# Reworking a Nanobody Against a RelE/ParE-Family Toxin

The target is a type II toxin-antitoxin system RelE/ParE family toxin from Bacteroidota.

Target sequence: MELKIFWSQLAEDQLIDIFQAGVKIAKKIVTDIVDKTIDIDKNPKIGQTEELLKDRKQEFRYLVSSNYKIIYYINLETQRIVIANVFDTRQNPEKLSETK

Starting nanobody, numbered, like the target, sequentially along the chain: QVQLVESGGGLVQAGGSLRLSCAASGFLFIVWRMEWYRQAPGKEREGVASINPGGHGTRYADSVKGRFTISRDNAKNTVYLQMNSLKPEDTAVYYCNVELQREEGAGAEYWGQGTQVTVSA

The predicted pose of the binder on its target:
């Protein structure tokens, strides 16, 4: 079984927002976030369970890079790792509910 | 709109070198794996090399390992293929490729128009 990494629109939009905020440091932040996702397909349960989304059927997990939570889940029906959100932890935690 | 534009092809003698470039636009380049493919006359298109986002992690077809090097310049939105020790069997049209793996739709695969590489004996 081979899992492939897919990105939600929300997660991609967050990367775009980060990238547009600055020059060299913003590129490094985006690169580091993307690099954290590279090997999730090989160890899908590497991230911690996201307790603020525990009632969702997706069983969200997260990894941390800088000030960002990389929110993901495993969809076995489609054989995908879905990067569902790149959440800036400096904002109101209630906004994590926008994760789909 | 996604656009991939290859350049750097040409005629070269066996043992020579060429550097191919692929300029990318219309998507956030640093998020996505980039690939080079090639197609010789009468043959199926085959993968040559790939490079993970951010420039970490490369993969090569066995036929080009040790001779070809893929790299990327995320500041210029450009991926490169350095081809050394060229052989006549490397003669092909070389294509740049990206697949945007987005959850909210069918995956979208994009190809450049290709650049011809001809290696004479």
């Amino acid at each position: 079984m081979e899992l492939k990494i897919f990105w939600s629109q929300l997660a991609e939009d967050q990367l775009i927002d980060i990238f547009q905020a600055g020059v060299k440091i913003a590129k490094k932040i985006v690169t580091d976030i993307v690099d954290k996702t590279i090997d999730i397909d090989k160890n899908p349960k590497i991230g911690q369970t996201e307790e603020l989304l525990k009632d969702r059927k997706q069983e969200f997990r997260y990894l941390v890079s800088s000030n960002y939570k990389i929110i993901y889940y495993i969809n076995l029906e489609t054989q995908r790792i879905v990067i569902a959100n790149v959440f800036d932890t400096r904002q109101n935690p209630e906004k994590l509910s926008e994760t789909k | 709109q996604v656009q991939l534009v290859e350049s750097g092809g040409g005629l070269v003698q066996a043992g020579g070198s060429l550097r191919l470039s692929c300029a990318a636009s219309g998507f956030l380049f640093i998020v996505w794996r980039m690939e080079w493919y090639r197609q010789a006359p009468g043959k199926e298109r085959e993968g040559v090399a790939s490079i993970n986002p951010g420039g970490h992690g490369t993969r090569y077809a066995d036929s080009v390992k040790g001779r070809f090097t893929i790299s990327r310049d995320n500041a210029k939105n450009t991926v490169y293929l350095q081809m050394n020790s060229l052989k006549p069997e490397d003669t092909a049209v070389y294509y740049c490729n990206v697949e945007l793996q987005r959850e909210e739709g069918a995956g979208a695969e994009y190809w450049g128009q290709g650049t011809q590489v001809t290696v004479s004996a």

Every structure and every outcome below is a computed prediction, and none has been confirmed by experiment.

## The CDR2 tip and CDR3

Round 1 paired G54E with E104K. In the starting design, G54 in CDR2 made only slight contact with the target's D35. E104 in CDR3 lay against the target's S8 and Q9, and its side chain hydrogen-bonded to the backbone of Q9. The G54E/E104K variant was predicted to reduce binding by a large margin, and the starting design stayed the running best. The model could not place the altered binder with confidence, so there are no new contacts to read. One plausible factor is that E54 brings a negative charge towards the acidic D35, but the pair cannot be separated.

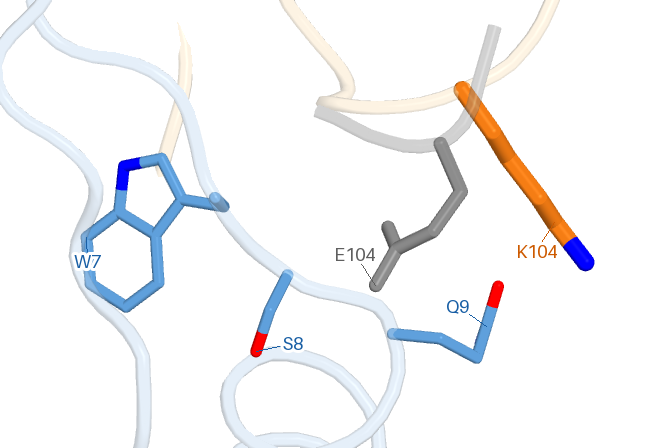
Close-up of E104K with the target's W7, S8 and Q9; the old side chain is gray, the new one orange and the target's residues blue. Each close-up shows one of several predicted models, with close polar atoms joined by dashes; some don't hold up in repeat predictions, and the text doesn't count them.

Round 2 combined R102S/E104I, both in CDR3. R102 formed a salt bridge with the target's E12, while E104 held S8 and Q9 as before. Applied to the running best, R102S/E104I was predicted to disfavor binding, plainly, and was not kept. S102 now rested on W7 and I104 on E12. Nearby, E103 lost its salt bridge with R80 and its contact with V82, touching F6 instead, while E99 gained a salt bridge with K4 and Q101 a contact with it. Uncharged serine cannot pair with E12, which probably contributed.

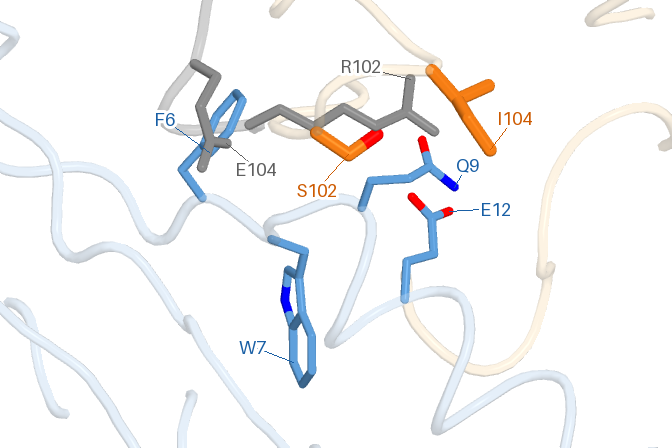
Close-up of R102S and E104I, the old binder laid onto the new pose, with the target's F6, W7, Q9 and E12.

Round 3 changed one residue, G54→P, at the CDR2 position that had only grazed D35. The predicted outcome of G54P was a complex plainly more stable than the running best, so P54 was carried forward. The proline sat against the target's I38. Glycine has no side chain to offer, so the likely gain is a small nonpolar surface meeting a nonpolar residue.

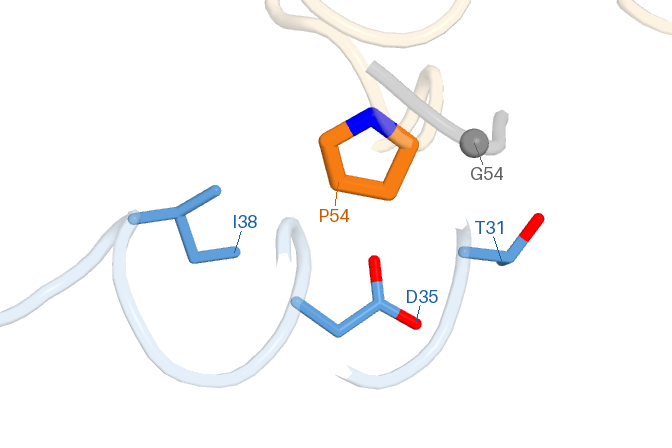
Close-up of G54P with the target's T31, D35 and I38.

Round 4 joined L100S to R102D in CDR3. L100 had no steady contact with the target; R102 held the salt bridge with E12. L100S/R102D in the binder was predicted to weaken binding to the target severely, and the running best was unchanged. No reliable placement emerged. Aspartate would set a negative charge near the negative E12, so repulsion is a reasonable suspicion, though L100S came with it.

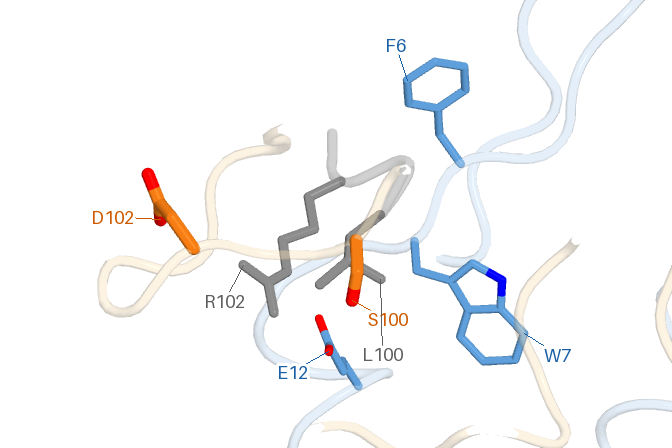
Close-up of L100S and R102D, the variant laid onto the earlier design's pose, with the target's F6, W7 and E12.

## CDR1 along the target's helices

Round 5 made L28F/Q101N. L28 in CDR1 touched the target's L15, I16 and F19. Q101 in CDR3 touched F6 and shared a backbone-to-backbone hydrogen bond with W7. Adding L28F/Q101N was predicted to make binding plainly tighter, and both substitutions were carried forward. The pose shifted. F28 kept all three of leucine's contacts and added E12 and V30. N101 touched F6, S8 and Q9, and its side chain hydrogen-bonded to E12 and to the backbones of W7 and S8. In exchange, E103 lost its backbone bond with W7 and its salt bridge with R80. The larger aromatic ring may have helped by covering more nonpolar surface, but the two changes were not tested apart.

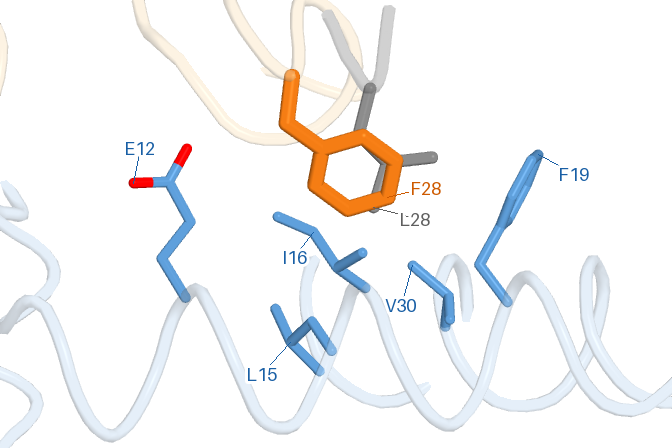
Close-up of L28F with the target's E12, L15, I16, F19 and V30.

Round 6 tried F28L/A106P. F28 had the five contacts just described, and the backbone of A106 in CDR3 hydrogen-bonded to the target's R80. The affinity annotation for F28L/A106P was a large predicted decline from the running best, which stood. The pose shifted again: L28 kept L15, I16 and F19, while P106 had no steady contact. N101 and E103 gained backbone bonds with W7, yet V31 lost its own. The missing link from position 106 to R80 is one possible cost, not an isolated one.

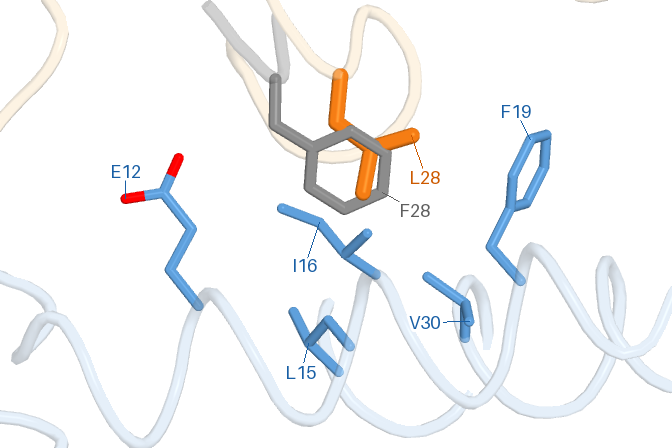
Close-up of F28L with the target's E12, L15, I16, F19 and V30.

Round 7 paired I30Y in CDR1 with P54S in CDR2. In the running best, I30 touched the target's F19 and P54 touched D35. The I30Y/P54S variant was predicted to reduce binding plainly, and was dropped. Y30 kept F19, added V30 and hydrogen-bonded to T31. S54 only skimmed D35 and I38, and F28 lost V30. Small, polar serine offers less nonpolar surface than proline, which may have outweighed tyrosine's new contacts.

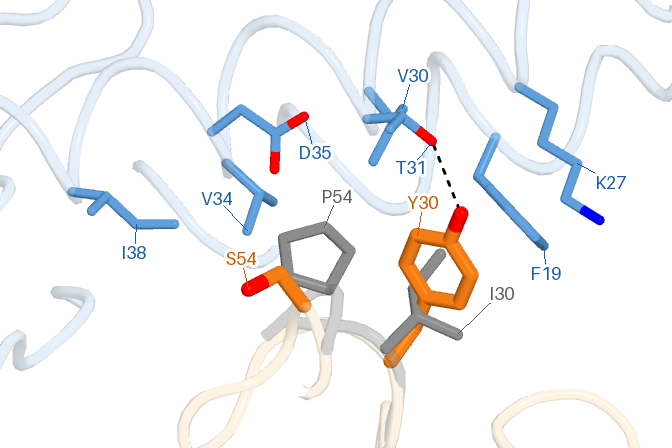
Close-up of I30Y and P54S with the target's F19, K27, V30, T31, V34, D35 and I38.

Round 8 introduced two tyrosines, P54Y/E99Y. P54 lay against D35, and E99 in CDR3 formed a salt bridge with the target's R80. Applied to the running best, P54Y/E99Y was predicted to disfavor binding strongly, and neither substitution was kept. The binder could not be positioned with confidence. Neutral tyrosine cannot replace E99's salt bridge, a probable part of the loss, but the effect of Y54 remains unknown.

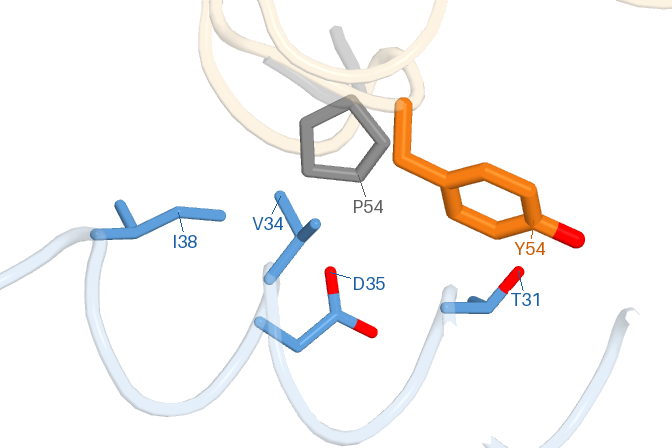
Close-up of P54Y with the target's T31, V34, D35 and I38.

Round 9 tested F28→E alone, where phenylalanine had touched E12, L15, I16, F19 and V30. The predicted outcome of F28E was a heavily destabilized complex, and F28 remained. The model gave no dependable pose. With a single substitution, the loss belongs to this position. The likely reason is a charged side chain facing a largely nonpolar patch.

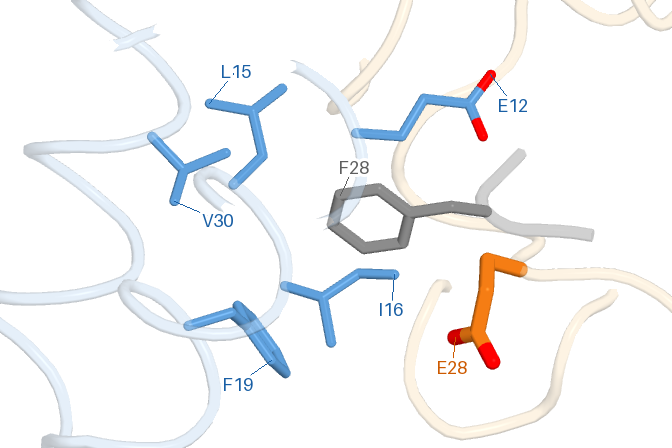
Close-up of F28E with the target's E12, L15, I16, F19 and V30.

## Position 52 in CDR2

Round 10 made N52→W, at a residue with no steady contact with the target. N52W in the binder was predicted to weaken binding plainly, and the running best stayed. W52 reached the target's D41, but N101 lost its contact with Q9 and its hydrogen bond to the backbone of S8. Tryptophan's bulk may have disturbed the fit at N101's expense.

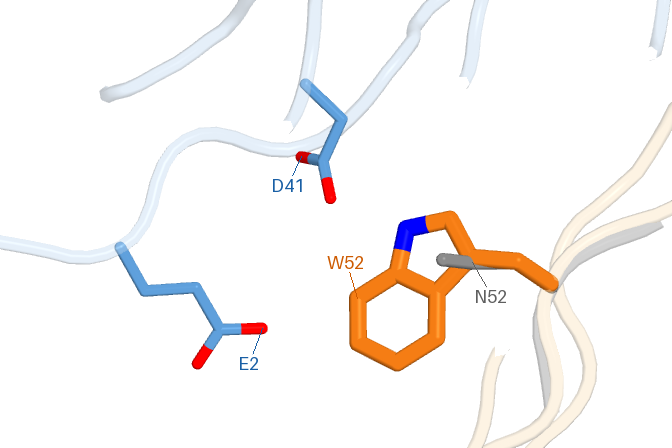
Close-up of N52W with the target's E2 and D41.

Round 11 tried N52→Q at the same quiet position. Adding N52Q was predicted to make binding no different, and it was not carried forward. Q52 only brushed D41. F28 lost V30, V31 lost L15, and the salt bridge between the binder's E35 and the target's K4 disappeared. The contacts do not explain why these losses carried no predicted cost.

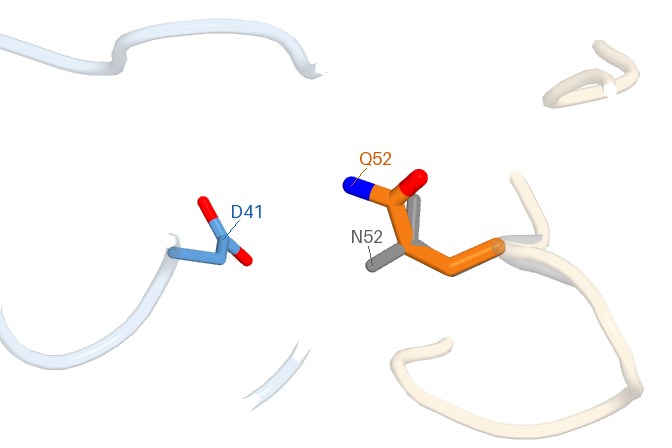
Close-up of N52Q with the target's D41.

## CDR1 and CDR3 side by side

Round 12 combined F28M/V31I in CDR1. F28 had its five contacts; V31 touched the target's W7, L15 and V34 and hydrogen-bonded to W7 through its backbone. The affinity annotation for F28M/V31I was a plain predicted decline from the running best, which was retained. M28 kept L15, I16 and F19 but not E12 or V30. I31 kept all of valine's contacts and added E12. N101, though unchanged, lost Q9 and its hydrogen bonds to E12 and the backbone of S8. Those lost polar links may account for the decline.

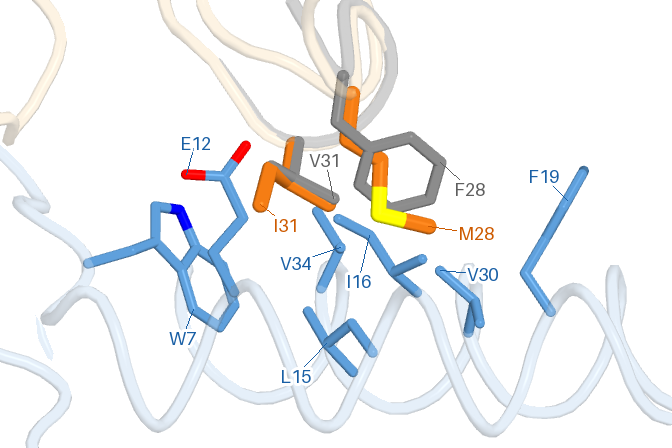
Close-up of F28M and V31I with the target's W7, E12, L15, I16, F19, V30 and V34.

Round 13 put F28I together with A106D. F28 covered its usual patch, and A106 made its backbone hydrogen bond to R80. The F28I/A106D variant was predicted to reduce binding by a large margin, and was set aside. No trustworthy pose resulted. The contacts leave this unexplained: a negative charge near R80 should, if anything, attract.

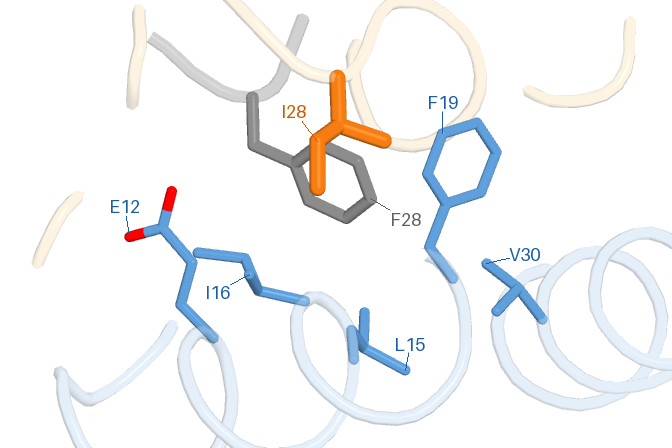
Close-up of F28I with the target's E12, L15, I16, F19 and V30.

Round 14 replaced two CDR3 neighbours, L100S/N101S. L100 made slight contact with F6, while N101 touched F6, S8 and Q9 and hydrogen-bonded to E12 and the backbones of W7 and S8. Applied to the running best, L100S/N101S was predicted to disfavor binding plainly, and N101 stayed. S100 grazed F6 and E12. S101 kept F6 and the bond to the backbone of W7 but lost the rest, probably because serine is shorter than asparagine.

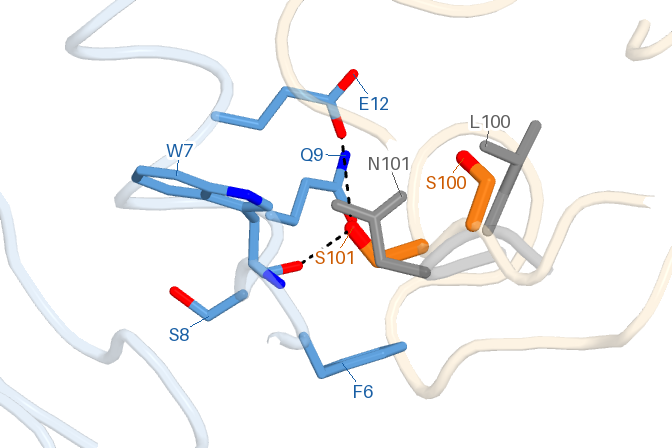
Close-up of L100S and N101S with the target's F6, W7, S8, Q9 and E12.

Round 15 made F28L/V31M in CDR1. F28 held its five contacts, and V31 touched W7, L15 and V34 with its backbone bond to W7. The predicted outcome of F28L/V31M was a plainly more stable complex, and both substitutions were carried forward. The pose shifted. L28 kept L15, I16 and F19; M31 touched W7, E12 and L15 but gave up V34 and the backbone bond. N101 and E103 formed backbone bonds with W7, I30 reached V30, and W32 lost F6 and E12. Methionine's longer nonpolar side chain may suit this site, though the pair leaves its share open.

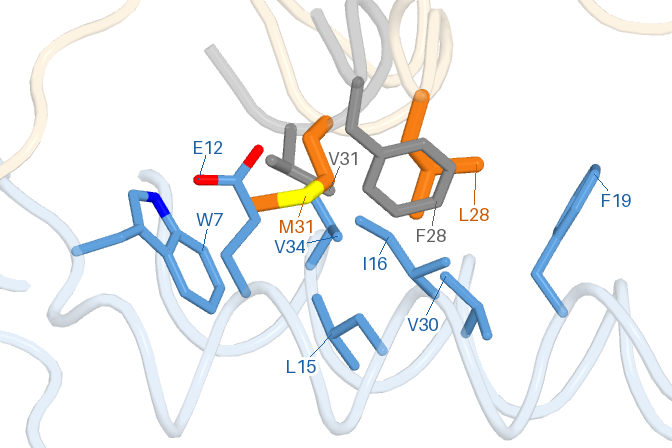
Close-up of F28L and V31M with the target's W7, E12, L15, I16, F19, V30 and V34.

Round 16 changed M31→V alone, replacing the methionine that touched W7, E12 and L15. M31V in the binder was predicted to weaken binding severely, and M31 was kept. V31 touched only W7, regaining its backbone hydrogen bond there. The pose shifted: I30 lost V30, P54 lost I38 and N101 lost its backbone bond with W7, while R59 gained a salt bridge with E2. Shorter valine probably covers too little here. This isolates methionine's value when L28 is present.

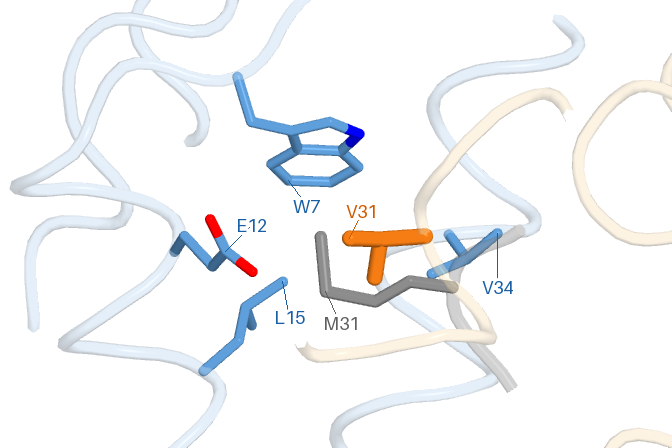
Close-up of M31V with the target's W7, E12, L15 and V34.

## The charged stretch of CDR3

Round 17 paired N52D in CDR2 with R102T. N52 had slight contact with I38, and R102 held its salt bridge with E12. Adding N52D/R102T was predicted to make binding much weaker, and the running best stood. D52 still only grazed I38. T102 skimmed F6, W7 and E12, and E103 lost both R80 and V82. Uncharged threonine cannot replace arginine's salt bridge, a likely contributor.

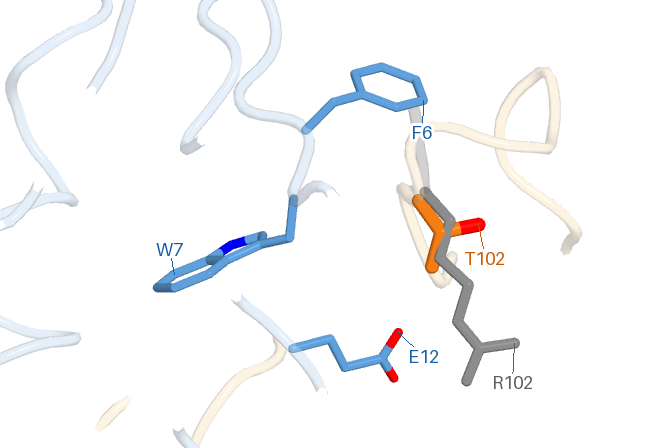
Close-up of R102T with the target's F6, W7 and E12.

Round 18 tested E103→D. E103 shared a backbone-to-backbone hydrogen bond with W7, formed a salt bridge with R80 and touched V82. The affinity annotation for E103D was no predicted departure from the running best, and E103 was retained. D103 kept all three interactions and added a backbone hydrogen bond to R80. Keeping the negative charge probably explains the tolerance.

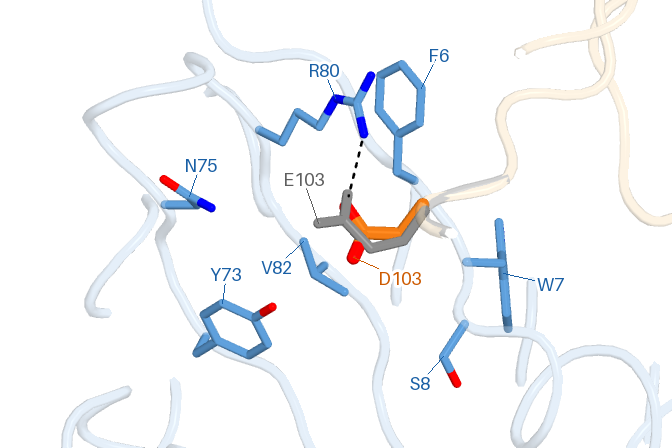
Close-up of E103D with the target's F6, W7, S8, Y73, N75, R80 and V82.

## The finished interface

The overall best is the design reached in round 15. It differs from the start by V31M, G54P and Q101N, with L28 back to its original leucine, and is predicted to bind far better than the start.

Final nanobody sequence: QVQLVESGGGLVQAGGSLRLSCAASGFLFIMWRMEWYRQAPGKEREGVASINPPGHGTRYADSVKGRFTISRDNAKNTVYLQMNSLKPEDTAVYYCNVELNREEGAGAEYWGQGTQVTVSA

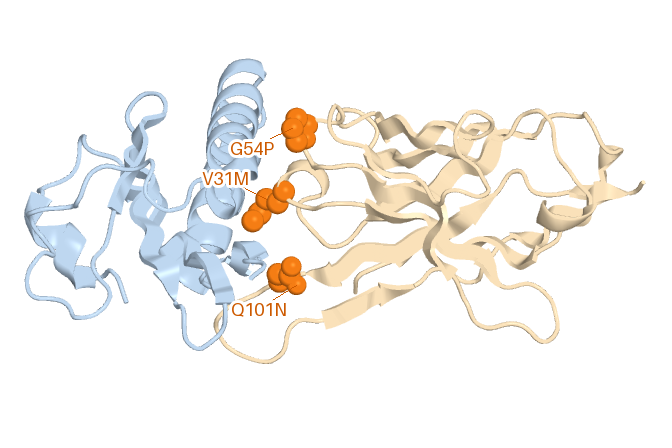
The whole final complex, with the target pale blue, the binder pale orange and the side chains that differ from the start as orange spheres.

## What this target wants from a binder

The predictions favor a nonpolar CDR1 against the target's helices. Position 28 should be nonpolar: leucine and phenylalanine both appeared in improved designs, while glutamate alone was heavily penalized. Position 31 favors methionine over valine, at least beside L28. I30 is best left nonpolar, though tyrosine was tried only alongside P54S.

In CDR2, proline at 54 beat glycine on its own; glutamate, serine and tyrosine there all appeared in losing pairs. Position 52 tolerates glutamine but not bulky tryptophan.

CDR3 needs its charges. Arginine at 102 faces E12, and every pair that replaced it lost. An acid at 103, glutamate or aspartate, suits R80. Glutamate at 104 serves Q9, and both pairs that removed it lost. Asparagine at 101 is favored, though its gain arrived with L28F. A106 is safest unchanged, since proline and aspartate there both came with large losses, each beside a second substitution.

Above all, the predictions advise against putting negative charge near E12 or the nonpolar helix patch, and against trading away the salt bridges to E12 and R80.